Designing a minibinder for a Planococcus SRPBCC protein

A phenylalanine on one of the target's helices meets the first helix of our 70-residue minibinder, while the binder's second helix lies along a hydrophobic patch bordered by lysines. The target is an SRPBCC domain-containing protein from Planococcus sp. ISL-109. Every structure and binding outcome here is computed, not measured.

Target: MEVKNLKIGKTSEIILKRYRLTRILESWVEINTTVDKAWNALVDFESWTQWNSFIPVAKGELKVGNKMMIKVKSPGLKEMNFKPTVFEIEDGKKVVWGGGSLLIGYRGIHEFIIEYIDENLIRFKQIEKFEGPIVLFMNGMISKTAIGYVNMNEEFKKFLEKN

Starting binder: MKEEIKAEIASLKASLKVLEIFIEITKKMLSKTGNPHDADELEDLISILEVAYDNTEERLKDAEEELAAQ

Backbone model:
């Protein structure tokens, strides 16, 4: 298993883990805000058009089992449209969504995580796991996607700290 | 090195052929399914495959230009 810090952002960190048919992007940023403010901003999908260059559109009711509709735009990649299923919601802490299956050759799972550090300091994490044989042909795409994650983390920080 | 670039070009060309096959198969699966959930998943996969293909094509173009500049 390889672990590599990609050193893409100024304030957001991101690492890539690689083994077999699996790639994992783990990114995080520390934000001077409260858990409640971060959570309320995260789940206010209409506001994403104001700050989120990585996922400029997200629509749907955030409920386990529902399909969302999202647009994903990483620098250097064409825009993608996805209908991920919501797998897990932990109020104030975590949203997990994704799609695919190993039977069709690809599964992708995206986690949004808010971790409490202090009264006015949280860690926002985004983790994506890419699985399946198709992943072997996605290395360049994953590298560019990593830039999108870092951009979103830093944009979320800026959005929350401005208010 | 010229030889490393040539090897990369060959690998990228092979990857494009494999991705074309995955896209073709996935589109065929989509045309046969009547299940809306499965159709959504297959459409999402086609989007991923097409972006991977386009990215691989760009990498091939860059590698070919680098070789030509040698």
């Amino acid at each position: 298993m390889e672990v590599k810090n990609l050193k893409i952002g100024k304030t957001s960190e991101i690492i890539l883990k690689r083994y077999r048919l699996t790639r994992i992007l783990e990114s995080w940023v520390e934000i001077n805000t409260t858990v409640d403010k971060a959570w309320n901003a995260l789940v206010d999908f209409e506001s994403w058009t104001q700050w989120n260059s990585f996922i400029p559109v997200a629509k749907g009711e955030l409920k386990v089992g529902n399909k969302m509709m999202i647009k994903v735009k990483s620098p250097g990649l064409k825009e993608m449209n996805f209908k991920p299923t919501v797998f897990e919601i932990e109020d104030g802490k975590k949203v997990v969504w994704g799609g695919g299956s190993l039977l069709i050759g690809y599964r992708g799972i995206h986690e949004f995580i808010i971790e409490y550090i202090d009264e006015n300091l949280i860690r926002f994490k985004q983790i994506e796991k890419f699985e399946g044989p198709i992943v072997l042909f996605m290395n360049g795409m994953i590298s560019k996607t990593a830039i999108g994650y870092v951009n979103m983390n830093e944009e979320f920080k800026k959005f929350l700290e401005k208010n | 090195m010229k030889e490393e670039i040539k090897a990369e070009i060959a690998s990228l060309k092979a990857s494009l052929k494999v991705l074309e096959i995955f896209i073709e198969i996935t589109k065929k699966m989509l045309s046969k399914t009547g299940n809306p959930h499965d159709a959504d998943e297959l459409e999402d996969l086609i989007s991923i495959l097409e972006v991977a293909y386009d990215n691989t094509e760009e990498r091939l173009k860059d590698a070919e230009e680098e070789l030509a500049a040698q």

In this discussion, residues numbered 67 or higher are the target's, and lower numbers are the binder's. Each design is built on and compared with the reference, the best design so far.

Q: S15 touches F137, E41 pairs with K67, D54 pairs with K78, and N55 hydrogen-bonds to M141's backbone. Can S15D/E41I/D54E/N55D be regarded as beneficial for engaging the target?

A: No, it is predicted to be inconsequential, and the reference stays. D55 and E58 form salt bridges with K144, perhaps offsetting the lost bridge to K67.

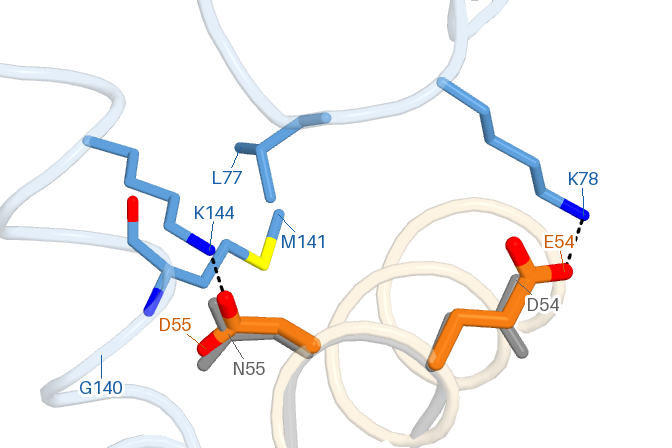
N55D/D54E beside K78, M141 and K144, with old side chains gray, new ones orange and target residues blue. Dashes in these pictures mark polar contacts in a single prediction; the text counts only contacts that most of the models share.

Q: L19 rests on F137, E43 grazes K83, A52 skims F137, M138 and M141, and D54 pairs with K78. Might L19I/E43T/A52K/D54E make a weaker binder?

A: Yes, a far weaker one in prediction, with no reliable placement on the target. K52 may be forcing a charge against hydrophobic side chains.

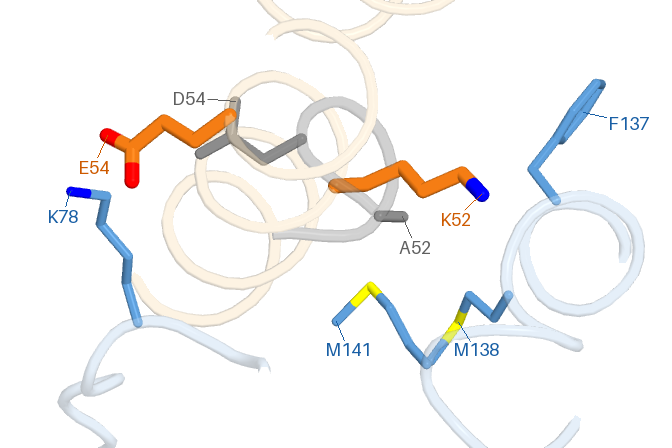
A52K/D54E beside K78, F137, M138 and M141.

Q: E41 pairs with K67, D44 and N55 hydrogen-bond to the backbones of K83 and M141 respectively, and E58 brushes G76. Does E41D/D44K/N55Q/E58K reduce affinity?

A: Yes, predicted affinity falls sharply. Q55 finds G76 and K144, but the K67 bridge and both those backbone bonds disappear. Added lysines probably suit this lysine-rich rim poorly.

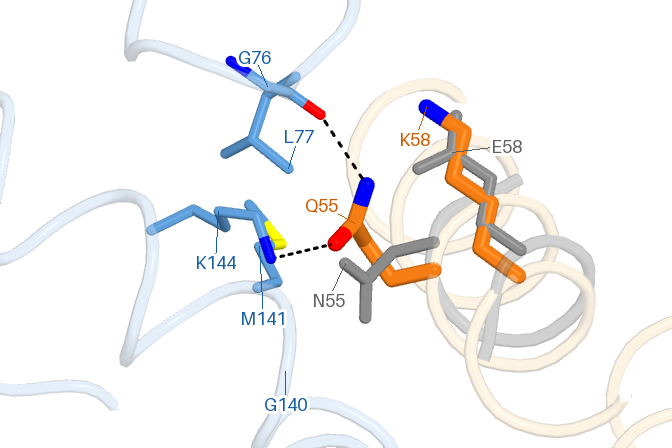
N55Q/E58K beside G76, M141 and K144.

Q: S15 touches F137, L45 sits against I104, Y106 and I134, L49 meets I134, and N55 bonds to M141. Does S15T/L45G/L49F/N55H favour or disfavour binding?

A: It disfavours modelled binding. F49 takes over the contacts G45 surrenders, apparently without compensating fully, and H55 lacks the backbone bond.

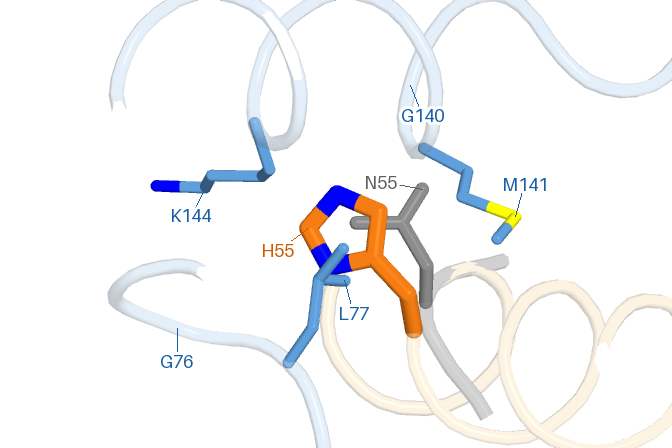
N55H beside L77, G140, M141 and K144.

Q: D40 pairs with K83, L45 and L49 share I134, and I48 nestles among F82, Y106, M138 and M141. Is D40Q/L45F/I48T/L49I beneficial?

A: No, it is predicted to be highly detrimental. Q40 loses the salt bridge and T48 keeps only M141. Threonine is probably too small and polar for this pocket.

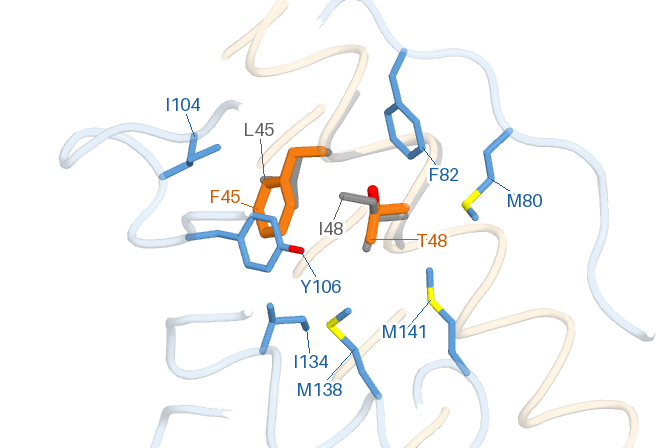
I48T/L45F beside F82, Y106, I134 and M141.

Q: D40 pairs with K83, E41 with K67, L45 touches Y106, and N55 bonds to M141. Could you tell me whether D40Y/E41N/L45Y/N55Y weakens the binder?

A: Yes, it is computed to be weaker. The tyrosines make contact, but evidently do not make up for losing both salt bridges, the M141 bond and much of the packing around F137.

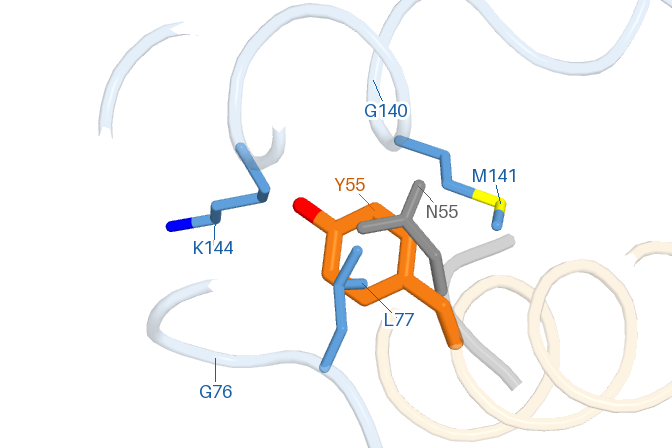
N55Y beside L77, G140, M141 and K144.

Q: E43 grazes K83, D44 bonds to its backbone, L45 touches I104 and Y106, and V51 meets L77, M80 and M141. Does E43W/D44Q/L45W/V51F lower affinity?

A: Yes, expected affinity drops greatly, and no dependable complex emerges. Three large aromatics may crowd the interface, though there are no contacts to confirm it.

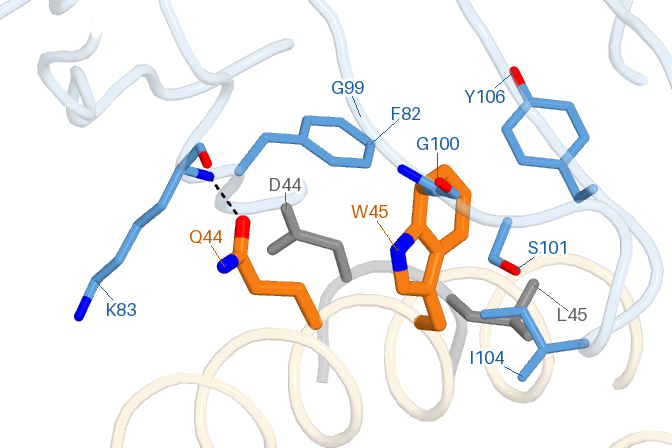
L45W/D44Q beside F82, K83, I104 and Y106.

Q: E43 and E58 brush K83 and G76 respectively, V51 lies against M80, and R59 against G140. Is binding favoured or disfavoured by E43R/V51M/E58Q/R59K?

A: Disfavoured, the prediction says. M51 reaches K78, while I48, D54 and N55 each lose some packing. The longer methionine may displace its neighbours.

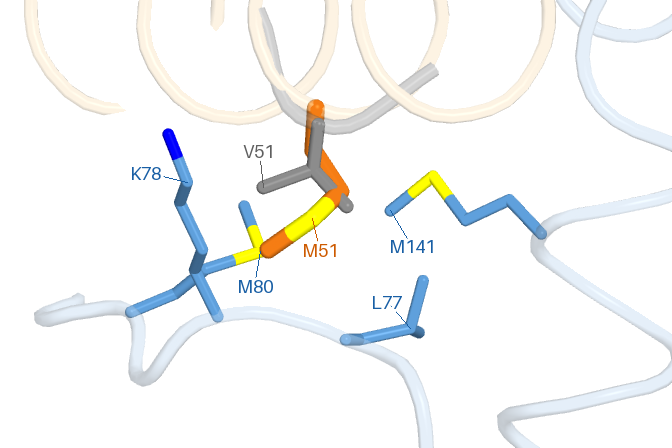
V51M beside L77, K78, M80 and M141.

Q: S15 touches F137, I48 occupies the pocket by Y106, A52 skims F137, M138 and M141, and N55 bonds to M141. Can S15D/I48L/A52I/N55D be considered beneficial?

A: Yes, it is predicted to be beneficial, and all four mutations enter the reference. I52 packs against the residues alanine only skimmed, L48 holds the pocket apart from F82, and D55 and E58 pair with K144. S15D and N55D appeared earlier without net gain, so improved hydrophobic filling is a plausible explanation.

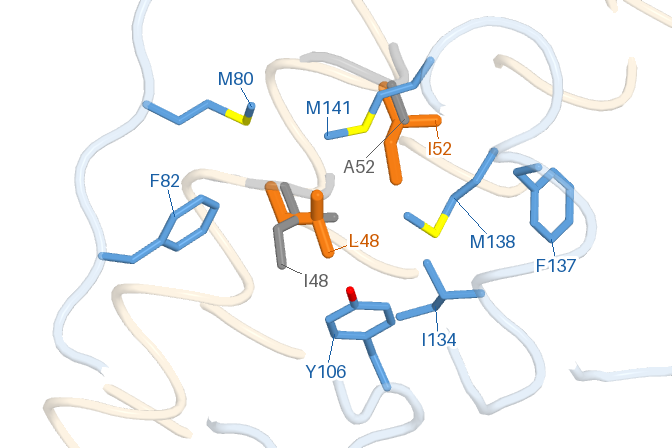
I48L/A52I beside Y106, F137, M138 and M141.

Q: M29 grazes I104, L48 fills the pocket, V51 touches L77 and M80, and D55 pairs with K144. Would M29H/L48G/V51E/D55F give a weaker binder?

A: Yes, much weaker as modelled, with no trustworthy binding position. Emptying the pocket and removing K144's partner could both contribute.

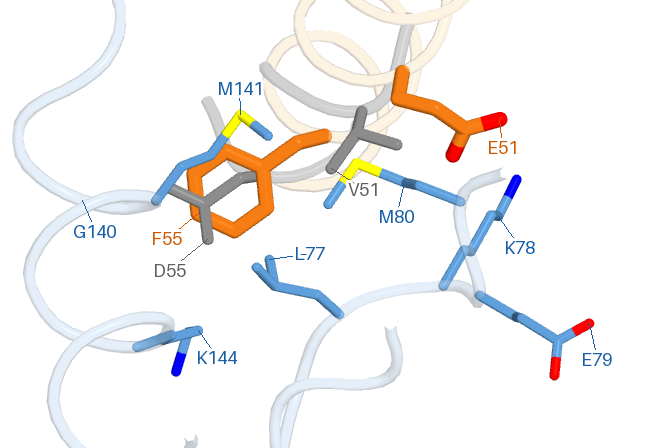
D55F/V51E beside L77, M80, M141 and K144.

Q: F22 touches I134 and F137, L48 reaches M138 and M141, and D54 and D55 pair with K78 and K144. Does F22L/L48I/D54E/D55N reduce affinity?

A: Yes, it reduces computed affinity. L22 scarcely reaches F137, I48 trades the methionines for F82, and N55 offers K144 only a hydrogen bond. The grip on this target helix seems looser.

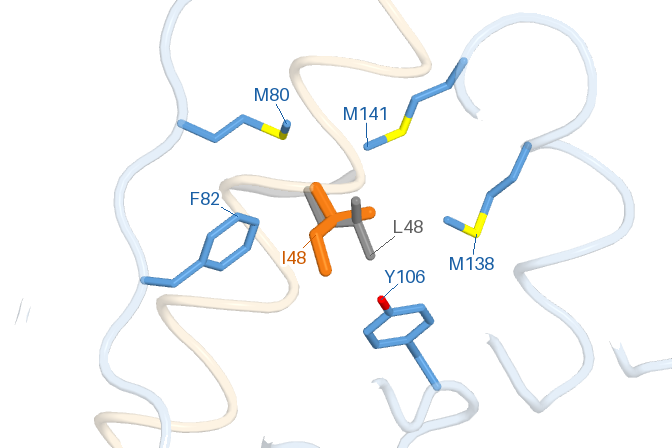
L48I beside F82, Y106, M138 and M141.

Q: L19 and F22 rest on F137, S47 brushes M80 and N81, and D55 pairs with K144. Does L19E/F22Q/S47E/D55S help or hinder binding?

A: It hinders predicted binding. E47 gains packing and a bond to N81's backbone, but Q22 and S55 make little contact, which probably outweighs that gain.

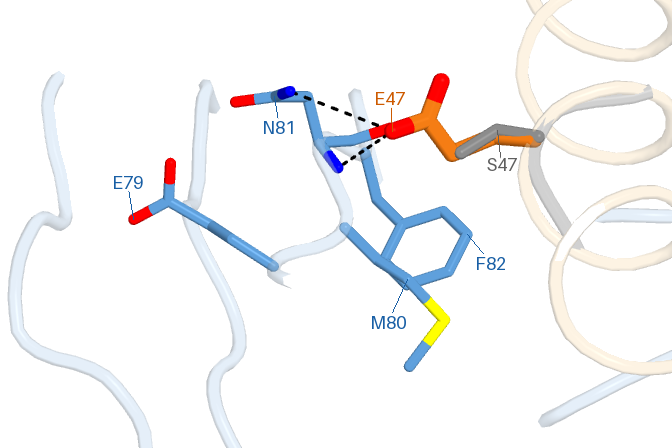
S47E beside M80, N81 and F82.

Q: D15 touches F137, D40 pairs with K83, and L45 and L49 share I134. Is D15V/D40Q/L45M/L49I good for engaging the target?

A: No, it is expected to be detrimental. M45 exchanges I134 for Y106, and positions 40 and 41 lose their salt bridges, a possible cause.

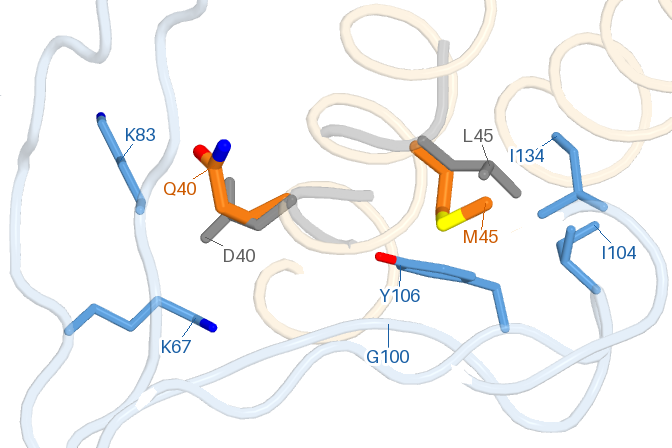
L45M/D40Q beside K67, K83, I104 and Y106.

Q: D38 has no lasting contact, E41 pairs with K67, S47 brushes M80, and V51 meets L77 and M80. I wonder, does D38L/E41Q/S47T/V51G make the binder weaker?

A: Not weaker; it is predicted to be stronger, in fact, and becomes the reference. T47 lies against M80 and F82, L42 gains I104, and Q41 keeps a bond to G100's backbone. L38 and G51 hardly touch the target. The new packing may outweigh the lost contacts, but no single mutation can claim the credit.

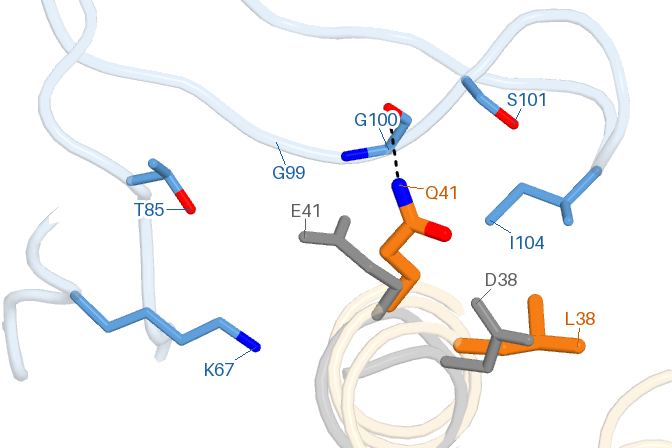
E41Q/D38L beside K67, G100 and I104.

Q: P36 grazes K67, Q41 bonds to G100, G51 skims M80, and R59 touches G140. Does P36D/Q41Y/G51I/R59A diminish affinity?

A: Yes, modelled affinity declines. Y41 lacks the backbone bond and A59 loses G140. I51 meets K78 and M80, perhaps displacing D54, which stops packing against K78.

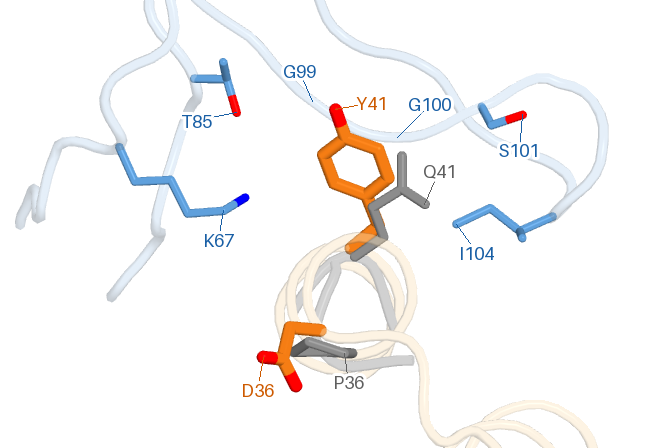
Q41Y/P36D beside K67, G99 and G100.

Q: E43 pairs with K83, L45 touches I104, L48 meets Y106, M138 and M141, and D55 engages M141 and K144. Does E43L/L45M/L48R/D55E favour or disfavour binding?

A: It strongly disfavours predicted binding. R48 loses both methionines, E55 loses the backbone bond, and salt bridges to K83 vanish. A charge in the hydrophobic pocket is probably costly.

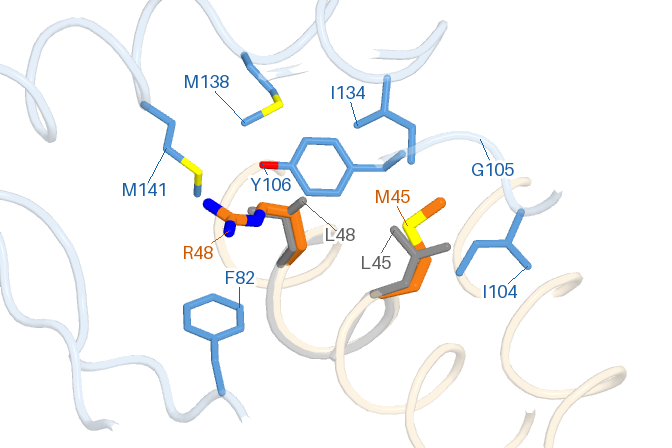
L48R/L45M beside F82, Y106, M138 and M141.

The best design overall carries S15D/D38L/E41Q/S47T/I48L/V51G/A52I/N55D and has a confidently predicted interface.

Final binder: MKEEIKAEIASLKADLKVLEIFIEITKKMLSKTGNPHLADQLEDLITLLEGIYDDTEERLKDAEEELAAQ

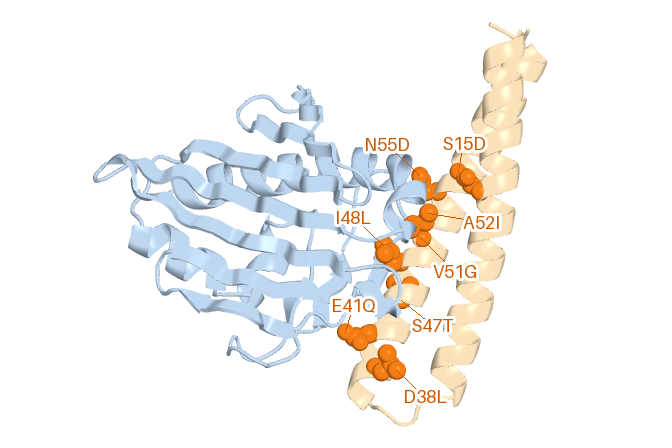
The final complex, with the target pale blue, the binder pale orange and side chains that differ from the start as orange spheres.

What does this target want? Because mutations came in groups, preferences at single positions are inferences. The predictions favour a hydrophobic centre: L48 and I52 against the target's M138 and M141, leucines at 42, 45 and 49 against I104 and I134, and V18, L19 and F22 around F137. Beside M80, they favour threonine at 47 with a small residue at 51.

Around that centre, the predictions favour acidic side chains at 40, 43, 54 and 55 facing the target's lysines, and hydrogen bonds from Q41, D44 and D55 to its backbone. They argue against tiny or polar residues at 48, lysine at 44 or 52, aromatics at 45 or 55, and giving up F22.